Design review of a nanobody against a Sinomonas LysR family transcriptional regulator

Target sequence, possibly one domain of the protein: MSAEHWGTVGNMVHLSGIRAFVAVAKYGSTIDAAAELGFTQSAISRQVADFERYVGTNLFGRRQGGMRLNAAGRDVLPAAVEILRLADSIAARPAAQGLPAGLPKAQNLRQ

Starting nanobody sequence: QVQLVESGGGLVQTGDSLRLSCAASGRTDSVLTMGWFRQAPGKERELVAAITRIFGSTYYADFAKGRFTISRDNAKNMLYLRMSSLKPEDTAVYYCAAGLQPIVKLRPDDVDYWGQGTQVTVSS

This is the structural model for those sequences.
Amino acid sequence: MSAEHWGTVGNMVHLSGIRAFVAVAKYGSTIDAAAELGFTQSAISRQVADFERYVGTNLFGRRQGGMRLNAAGRDVLPAAVEILRLADSIAARPAAQGLPAGLPKAQNLRQ
Amino acid sequence: QVQLVESGGGLVQTGDSLRLSCAASGRTDSVLTMGWFRQAPGKERELVAAITRIFGSTYYADFAKGRFTISRDNAKNMLYLRMSSLKPEDTAVYYCAAGLQPIVKLRPDDVDYWGQGTQVTVSS
């Protein structure tokens, strides 16, 4: 009973899926996105499909010679890019250099 | 649903500078790439420069590098092309272009909306 609730992955999103979606949007094809990210085309296609399943709709239409964002894809793209930016900022943030909460700048208080 | 209106074209001399402007209106929030194309008589329309909204990427054709600068003002929905060191070879109709894909190296088939164009003529 309780393990089934913990093991459900149908509503999970992986950063790899978000990254694949953003790369396909940026480079216009799964081939170019795969080359950029260092994956196979089939891996990128699966990661995009997984992300579309999470979102609940297709994010690309078809066009000759590549992949084209549909309206849903254009709506999702800004959030997807911001998620990746925030995720990267966590990895880049040394614990010793994080700003402690509650330490005001003294110059802001001298007026 | 997106309208593009160019301005700033005209007749100039070799070596002059000129700034083209493009005012965008309508559903501009859907536009992910904007750029400038040019078409000289008897030639195909060619990409000059482009800029993407979300990624901030720019592209310049080889003939434009070092002489032309593309920029945008998102608050005013304006696109600009600053052209310096103009040559007679730059004589063309210049078109503002907008695309719904964030691809910066636009082909004409990637363009979803075109302006009507503004003539630039560079005399010897």
């Amino acid at each position: 009973m309780s393990a089934e609730h913990w093991g459900t992955v149908g509503n999970m999103v992986h950063l790899s899926g978000i990254r694949a979606f953003v790369a396909v949007a940026k480079y216009g094809s799964t081939i170019d996105a795969a080359a950029e990210l260092g994956f196979t085309q089939s891996a990128i296609s699966r990661q995009v499909a997984d992300f579309e399943r999470y979102v609940g709709t297709n994010l690309f239409g078809r066009r000759q010679g590549g992949m084209r964002l549909n309206a849903a894809g254009r709506d999702v793209l800004p959030a997807a890019v911001e998620i990746l930016r925030l995720a990267d900022s966590i990895a880049a943030r040394p614990a010793a250099q994080g700003l402690p909460a509650g330490l005001p700048k003294a110059q802001n208080l001298r007026q | 649903q997106v309208q593009l209106v160019e301005s700033g074209g005209g007749l100039v001399q070799t070596g002059d500078s000129l700034r083209l402007s493009c005012a965008a209106s309508g559903r501009t929030d859907s536009v992910l790439t904007m750029g400038w194309f040019r078409q000289a008589p008897g030639k195909e329309r060619e990409l000059v420069a482009a800029i993407t909204r979300i990624f901030g990427s720019t592209y310049y054709a080889d003939f434009a590098k070092g002489r032309f600068t593309i920029s945008r003002d998102n608050a005013k929905n304006m696109l600009y092309l600053r052209m310096s060191s103009l040559k007679p070879e730059d004589t063309a109709v210049y078109y503002c272009a907008a695309g719904l894909q964030p691809i910066v190296k636009l082909r004409p088939d990637d363009v979803d909306y075109w302006g009507q164009g503004t003539q630039v003529t560079v005399s010897s």

The site comprised two helical stretches of the target, V22 to Y27 and R74 to V81, and loops carrying G28, Q64 and M67 to L69. Numbering runs sequentially along each chain, without an antibody scheme. All structures and binding changes here were computed, and none was measured.

At the start, the binder's L32 in CDR1 rested against target R74. In CDR2, I54 and F55 covered a largely hydrophobic patch of target V22, K26, L77, P78 and V81. CDR3 set L100 against target R74, Q101 along R68 and L69, and P102 among A25, L69 and L77, while D112 formed a salt bridge with R68. Each design was compared with the baseline, the best sequence up to that point.

The first design combined I54F and F55W in CDR2 and was predicted to bind worse. The original pair had shared target L77 and V81, whereas the variant could not be placed reliably. Two enlarged neighbours may have crowded this patch, though neither was tested alone.

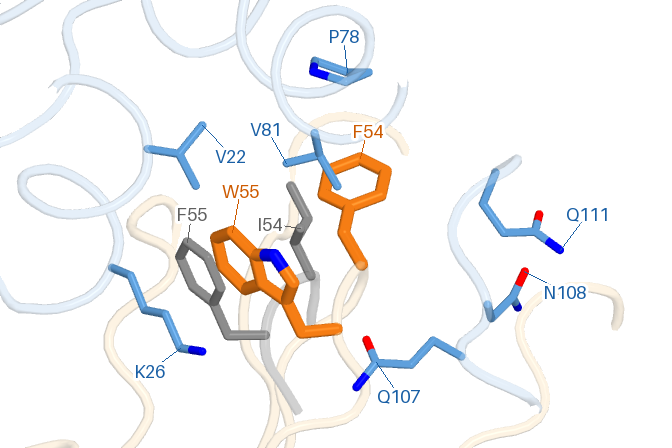
I54F and F55W near target V22, K26, P78 and V81, with old side chains gray, new ones orange and target residues blue. Each close-up shows one of several predicted models, with close polar atoms joined by dashes; the text goes by what most predictions agree on, which may be fewer bonds.

L32H with L100F came out far behind in the prediction. Both leucines had lain against target R74, whose long aliphatic stem suits nonpolar partners. With rings at both positions, no dependable binding arrangement emerged, leaving the responsible change unknown.

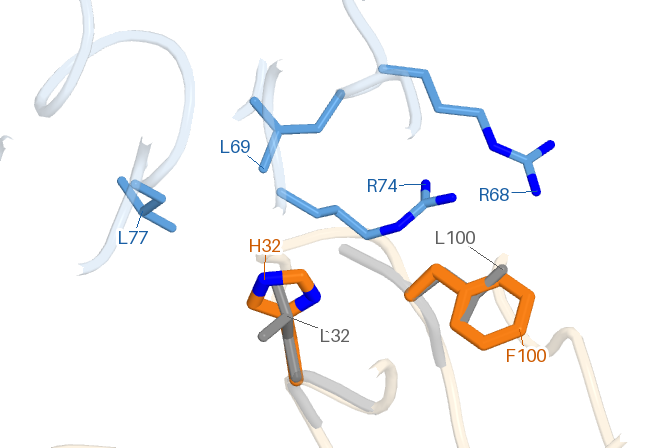
L32H and L100F laid onto the earlier pose, beside target L69, R74 and L77.

Q101H and I103M, both in CDR3, were far inferior by the score. Q101 had hydrogen-bonded to the backbone of target L69, while I103 only grazed A25, K26 and G28. The variant's placement was uncertain, but histidine may have been unable to reproduce the reach of glutamine's amide.

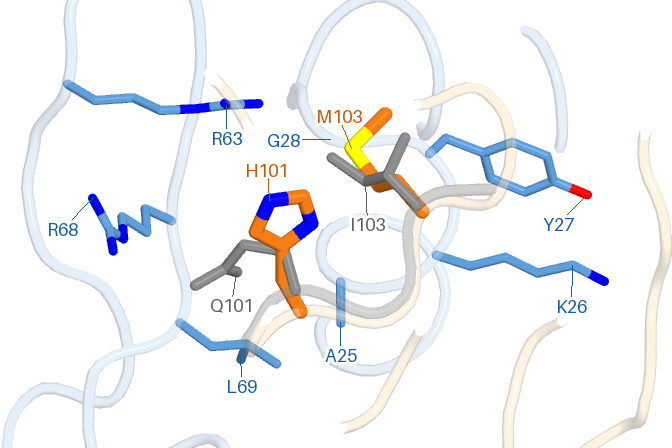
Q101H and I103M laid onto the earlier pose, near target A25, K26, G28, R68 and L69.

D110Y in CDR3 was expected to help, and became the baseline. The aspartate had made no lasting contact, whereas tyrosine lay against target R68, and the backbone of binder D109 gained a hydrogen bond to the same arginine. Engaging R68 plausibly outweighed the lost contact between binder F55 and target L77.

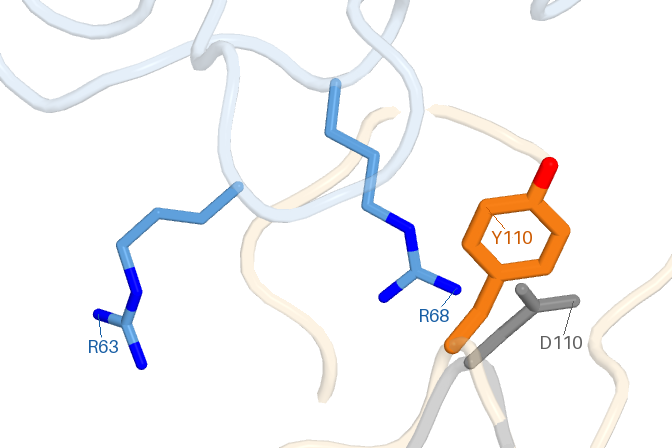
D110Y beside target R63 and R68.

I54D with D109G was predicted to bind worse. I54 had packed against target L77, P78 and V81, but aspartate merely brushed L77 and V81. Glycine kept the backbone hydrogen bond to target R68 and gave up the salt bridge. Despite some new contacts elsewhere, either a charge on the hydrophobic patch or the missing ion pair could explain the decline.

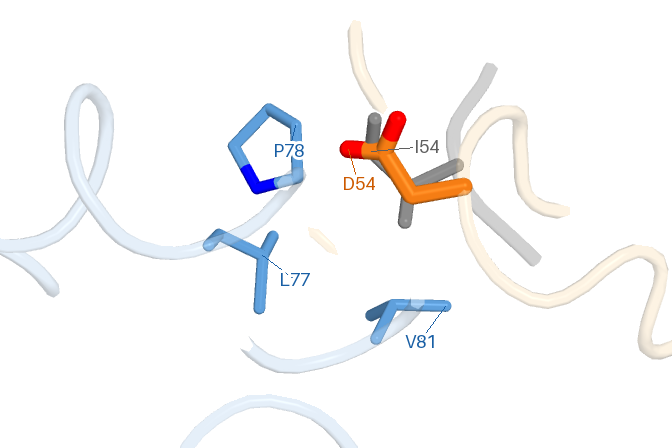
I54D beside target L77, P78 and V81.

P102Y and I103W in CDR3 were expected to hurt badly. The compact proline had nestled among target A25, L69 and L77, and the variant had no trustworthy placement. Two large aromatics may have overfilled the space, and removing proline may also have loosened the loop.

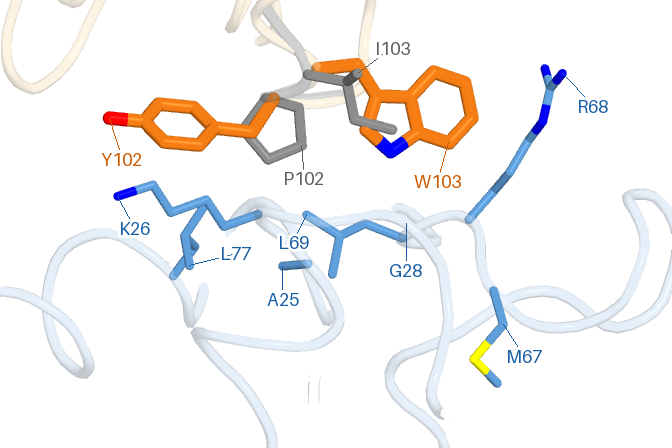
P102Y and I103W laid onto the earlier pose, near target A25, K26, L69 and L77.

L32D in CDR1 came out behind in the prediction. Aspartate might seem a natural partner for target R74, but it lost leucine's contact and formed no salt bridge. The binder shifted, gaining contacts along target A25 to Y27 while its P102 left A25 and L69. This suggested that position 32 needed nonpolar bulk more than complementary charge.

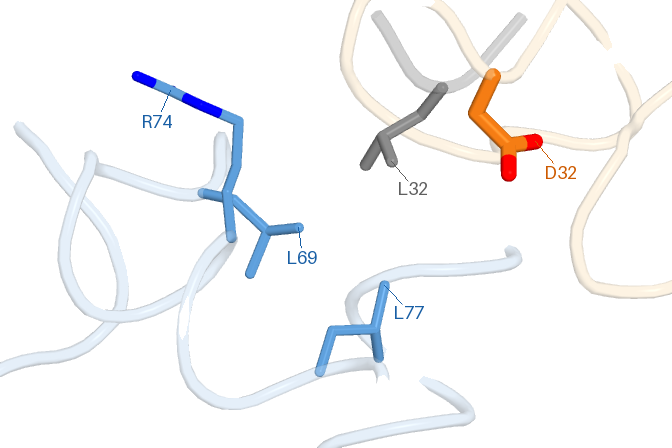
L32D near target L69, R74 and L77.

S30V in CDR1 with L100W in CDR3 was far inferior by the score. Serine had skimmed target R74 and leucine had packed against it, but the variant could not be positioned with confidence. As with L100F, an aromatic at 100 accompanied the decline, hinting at limited room without proving it.

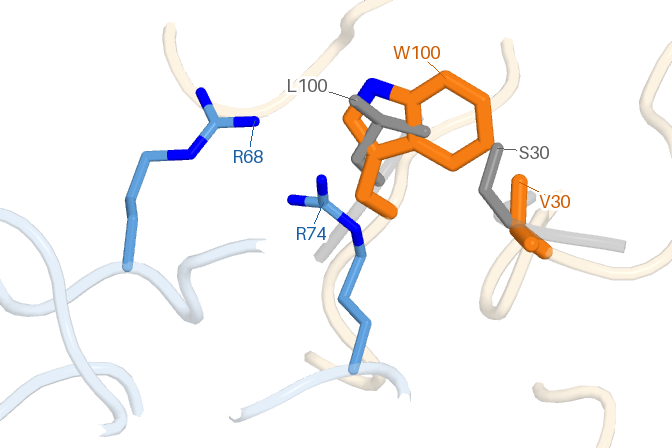
S30V and L100W beside target R68 and R74.

L32F in CDR1 with S57D in CDR2 was predicted to bind better, and both were carried forward. Phenylalanine kept the contact with target R74 and extended to L77 and P78, while binder I54 lost L77. Aspartate lightly touched target K26, where serine had made no steady contact. The ring's wider coverage was the likelier contributor, although the changes were not separated.

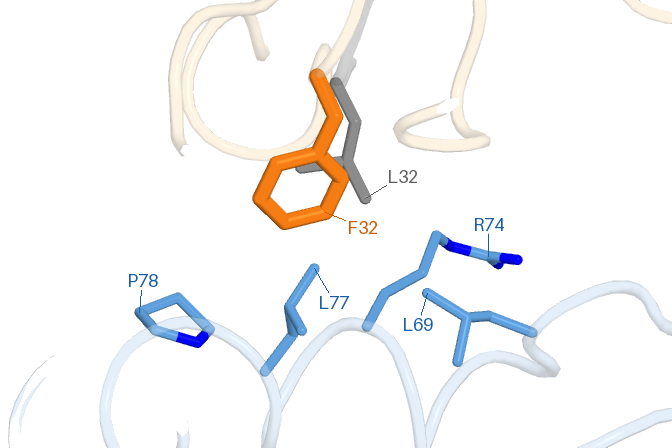
L32F among target L69, R74, L77 and P78.

S30G with F32V, both in CDR1, was expected to hurt. Neither new residue held contact with the target, so the ring's coverage of R74, L77 and P78 disappeared, along with serine's light touch on R74. Binder I54 regained target L77, but valine appeared too short to reach the helix.

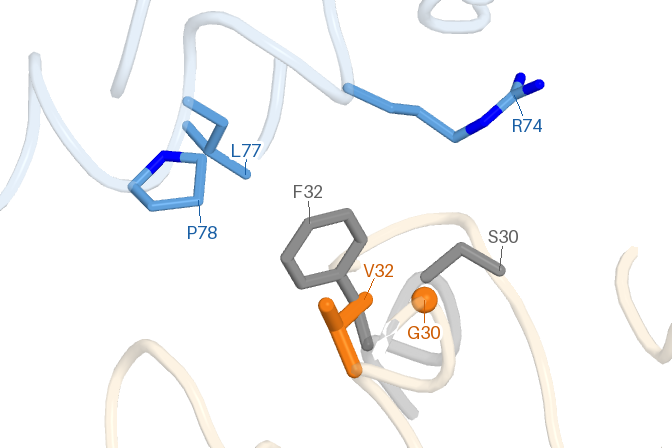
S30G and F32V near target R74, L77 and P78.

D57N with P102R came out far behind in the prediction, and yielded no reliable complex. D57 had been marginal to target K26, whereas P102 sat centrally among A25, L69 and L77. A long, charged arginine in that nonpolar recess was the more plausible cause.

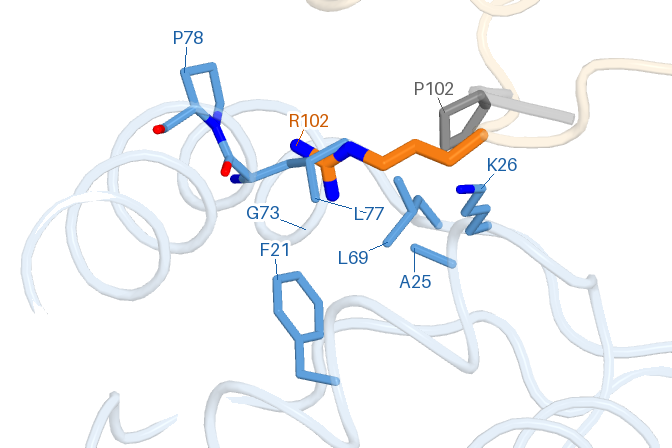
P102R laid onto the earlier pose, among target A25, K26, L69 and L77.

F55Y in CDR2 was inferior by the score. Tyrosine retained phenylalanine's contacts with target V22, K26 and V81, while binder D57 gained a salt bridge to K26 and I54 recovered L77. These contacts did not explain the loss, though burying a hydroxyl in nonpolar surroundings may have been costly.

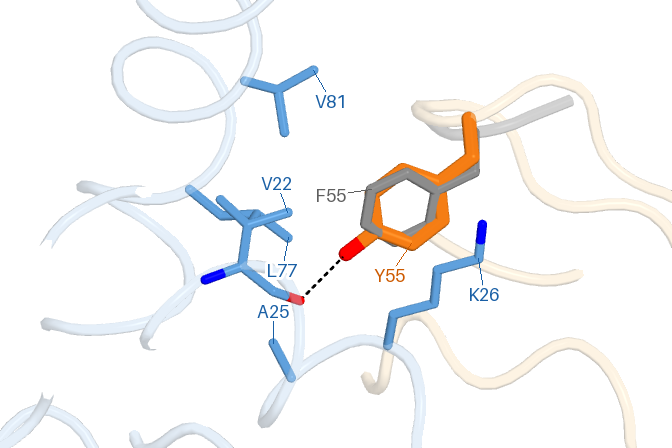
F55Y beside target V22, A25, K26, L77 and V81.

L100M in CDR3 left the prediction about level, and the baseline stayed as it was. Methionine lay against target R74 just as leucine had, suggesting that either flexible nonpolar side chain would serve.

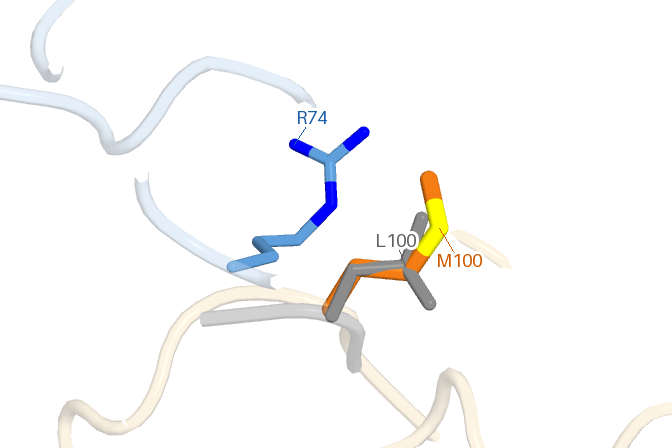
L100M beside target R74.

L100M together with I103Q was expected to help, and this pair entered the baseline. Where isoleucine had only grazed the target, glutamine hydrogen-bonded to the backbone of A25 and packed against G28. M100 eased away from target R74, and binder D109 lost both its bonds to R68. Since L100M alone had been neutral, the gain pointed to glutamine, whose amide suits exposed backbone at the end of a helix.

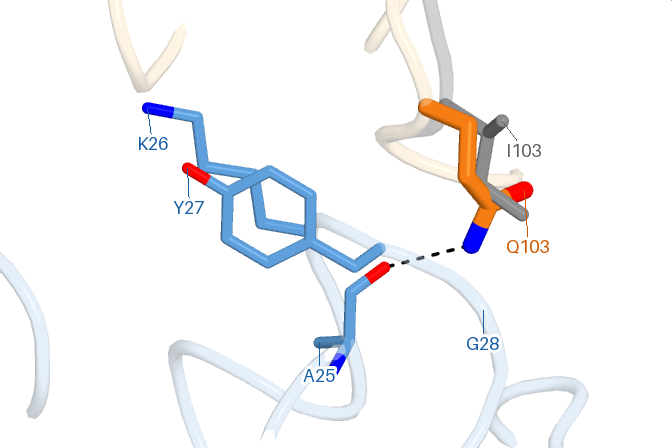
I103Q beside target A25, K26, Y27 and G28.

R53G in CDR2 with Y110D in CDR3 was superior by the score, and both were kept. Position 53 made no steady target contact before or after. The restored aspartate replaced tyrosine's packing on target R68 with a salt bridge, which it had not formed in the starting design. Its value therefore seemed to depend on context, perhaps because binder D109 had released R68. An indirect contribution from glycine could not be excluded.

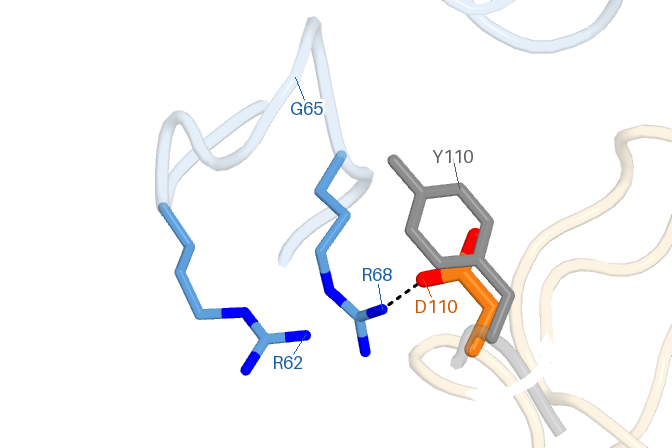
Y110D near target R62, G65 and R68.

F55Y, made on this newer baseline, was predicted to bind much worse. The ring again kept target V22, K26 and V81, and binder D57 again paired with K26. This time binder Q103 also lost its hydrogen bond to the backbone of target A25, which may account for the larger penalty.

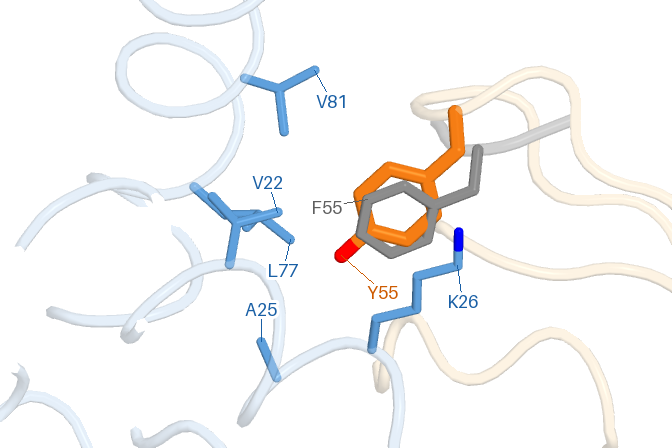
F55Y near target V22, A25, K26, L77 and V81.

F55E came out far behind in the prediction. Glutamate formed a salt bridge with target K26, as did binder D57, and still touched V81. However, the contact with target V22 was lost, as was the bond from binder Q103 to A25. Pairing with the lysine apparently could not replace a hydrophobic ring.

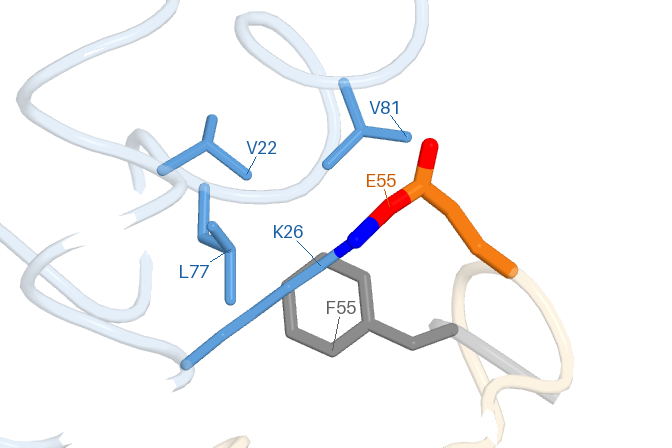
F55E beside target V22, K26, L77 and V81.

I54H in CDR2 with R107H in CDR3 was expected to hurt considerably. H54 only skimmed target P78 and V81, where isoleucine had packed against both and L77. H107 lost arginine's faint contact with target Q64, and binder D57 gained the K26 salt bridge. Thinner packing at 54 was the likelier cause, echoing the design with aspartate there.

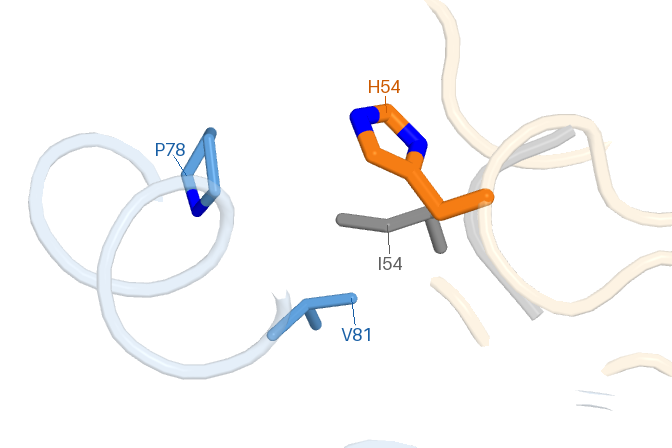
I54H beside target P78 and V81, with the old binder laid onto the new pose.

Q101N with D110S in CDR3 was far inferior by the score, and its position on the target was unresolved. Q101 had lain along target R68 and L69 and bonded to the L69 backbone, while D110 had paired with R68. A shorter amide and an uncharged serine may have weakened both holds on that loop at once.

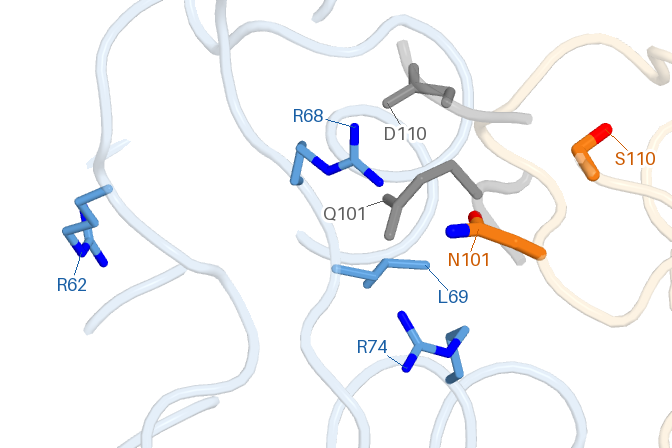
Q101N and D110S near target R62, R68, L69 and R74.

The best design overall was the baseline established by R53G and Y110D. It differed from the start by L32F, R53G, S57D, L100M and I103Q, and was predicted to bind far better, with a confidently modelled interface.

Final nanobody sequence: QVQLVESGGGLVQTGDSLRLSCAASGRTDSVFTMGWFRQAPGKERELVAAITGIFGDTYYADFAKGRFTISRDNAKNMLYLRMSSLKPEDTAVYYCAAGMQPQVKLRPDDVDYWGQGTQVTVSS

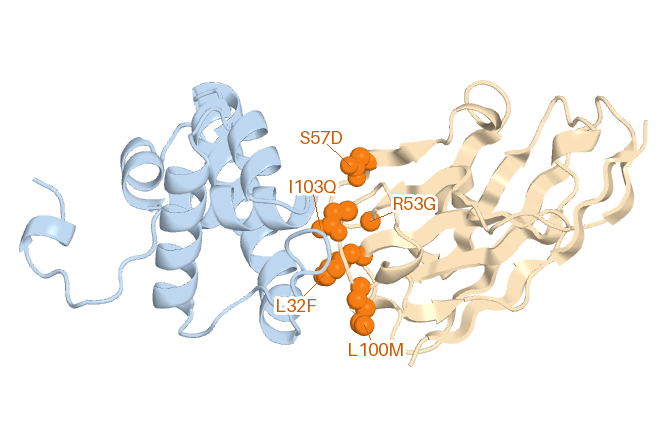
The whole final complex, with the target pale blue, the binder pale orange and side chains that differ from the start shown as orange spheres.

On this target, the predictions favor close nonpolar packing over the helices. That means phenylalanine at binder position 32 against target R74, L77 and P78, isoleucine at 54 against L77, P78 and V81, and phenylalanine at 55 against V22, K26 and V81. They also favor a compact proline at binder 102 among target A25, L69 and L77, with leucine or methionine at 100 beside R74.

Around that core, the favored polar contacts are binder Q101 to the backbone of target L69, Q103 to the backbone of A25, and D110 to R68, although tyrosine was preferred at 110 in an earlier context. The predictions argue against aspartate at 32, a hydroxyl or charge at 55, and trading hydrophobic coverage for a salt bridge to target K26. With less certainty, because these changes came in pairs, they also discourage a small side chain at 32, polar residues at 54, aromatics at 100, replacing Q101, and bulky side chains at 102.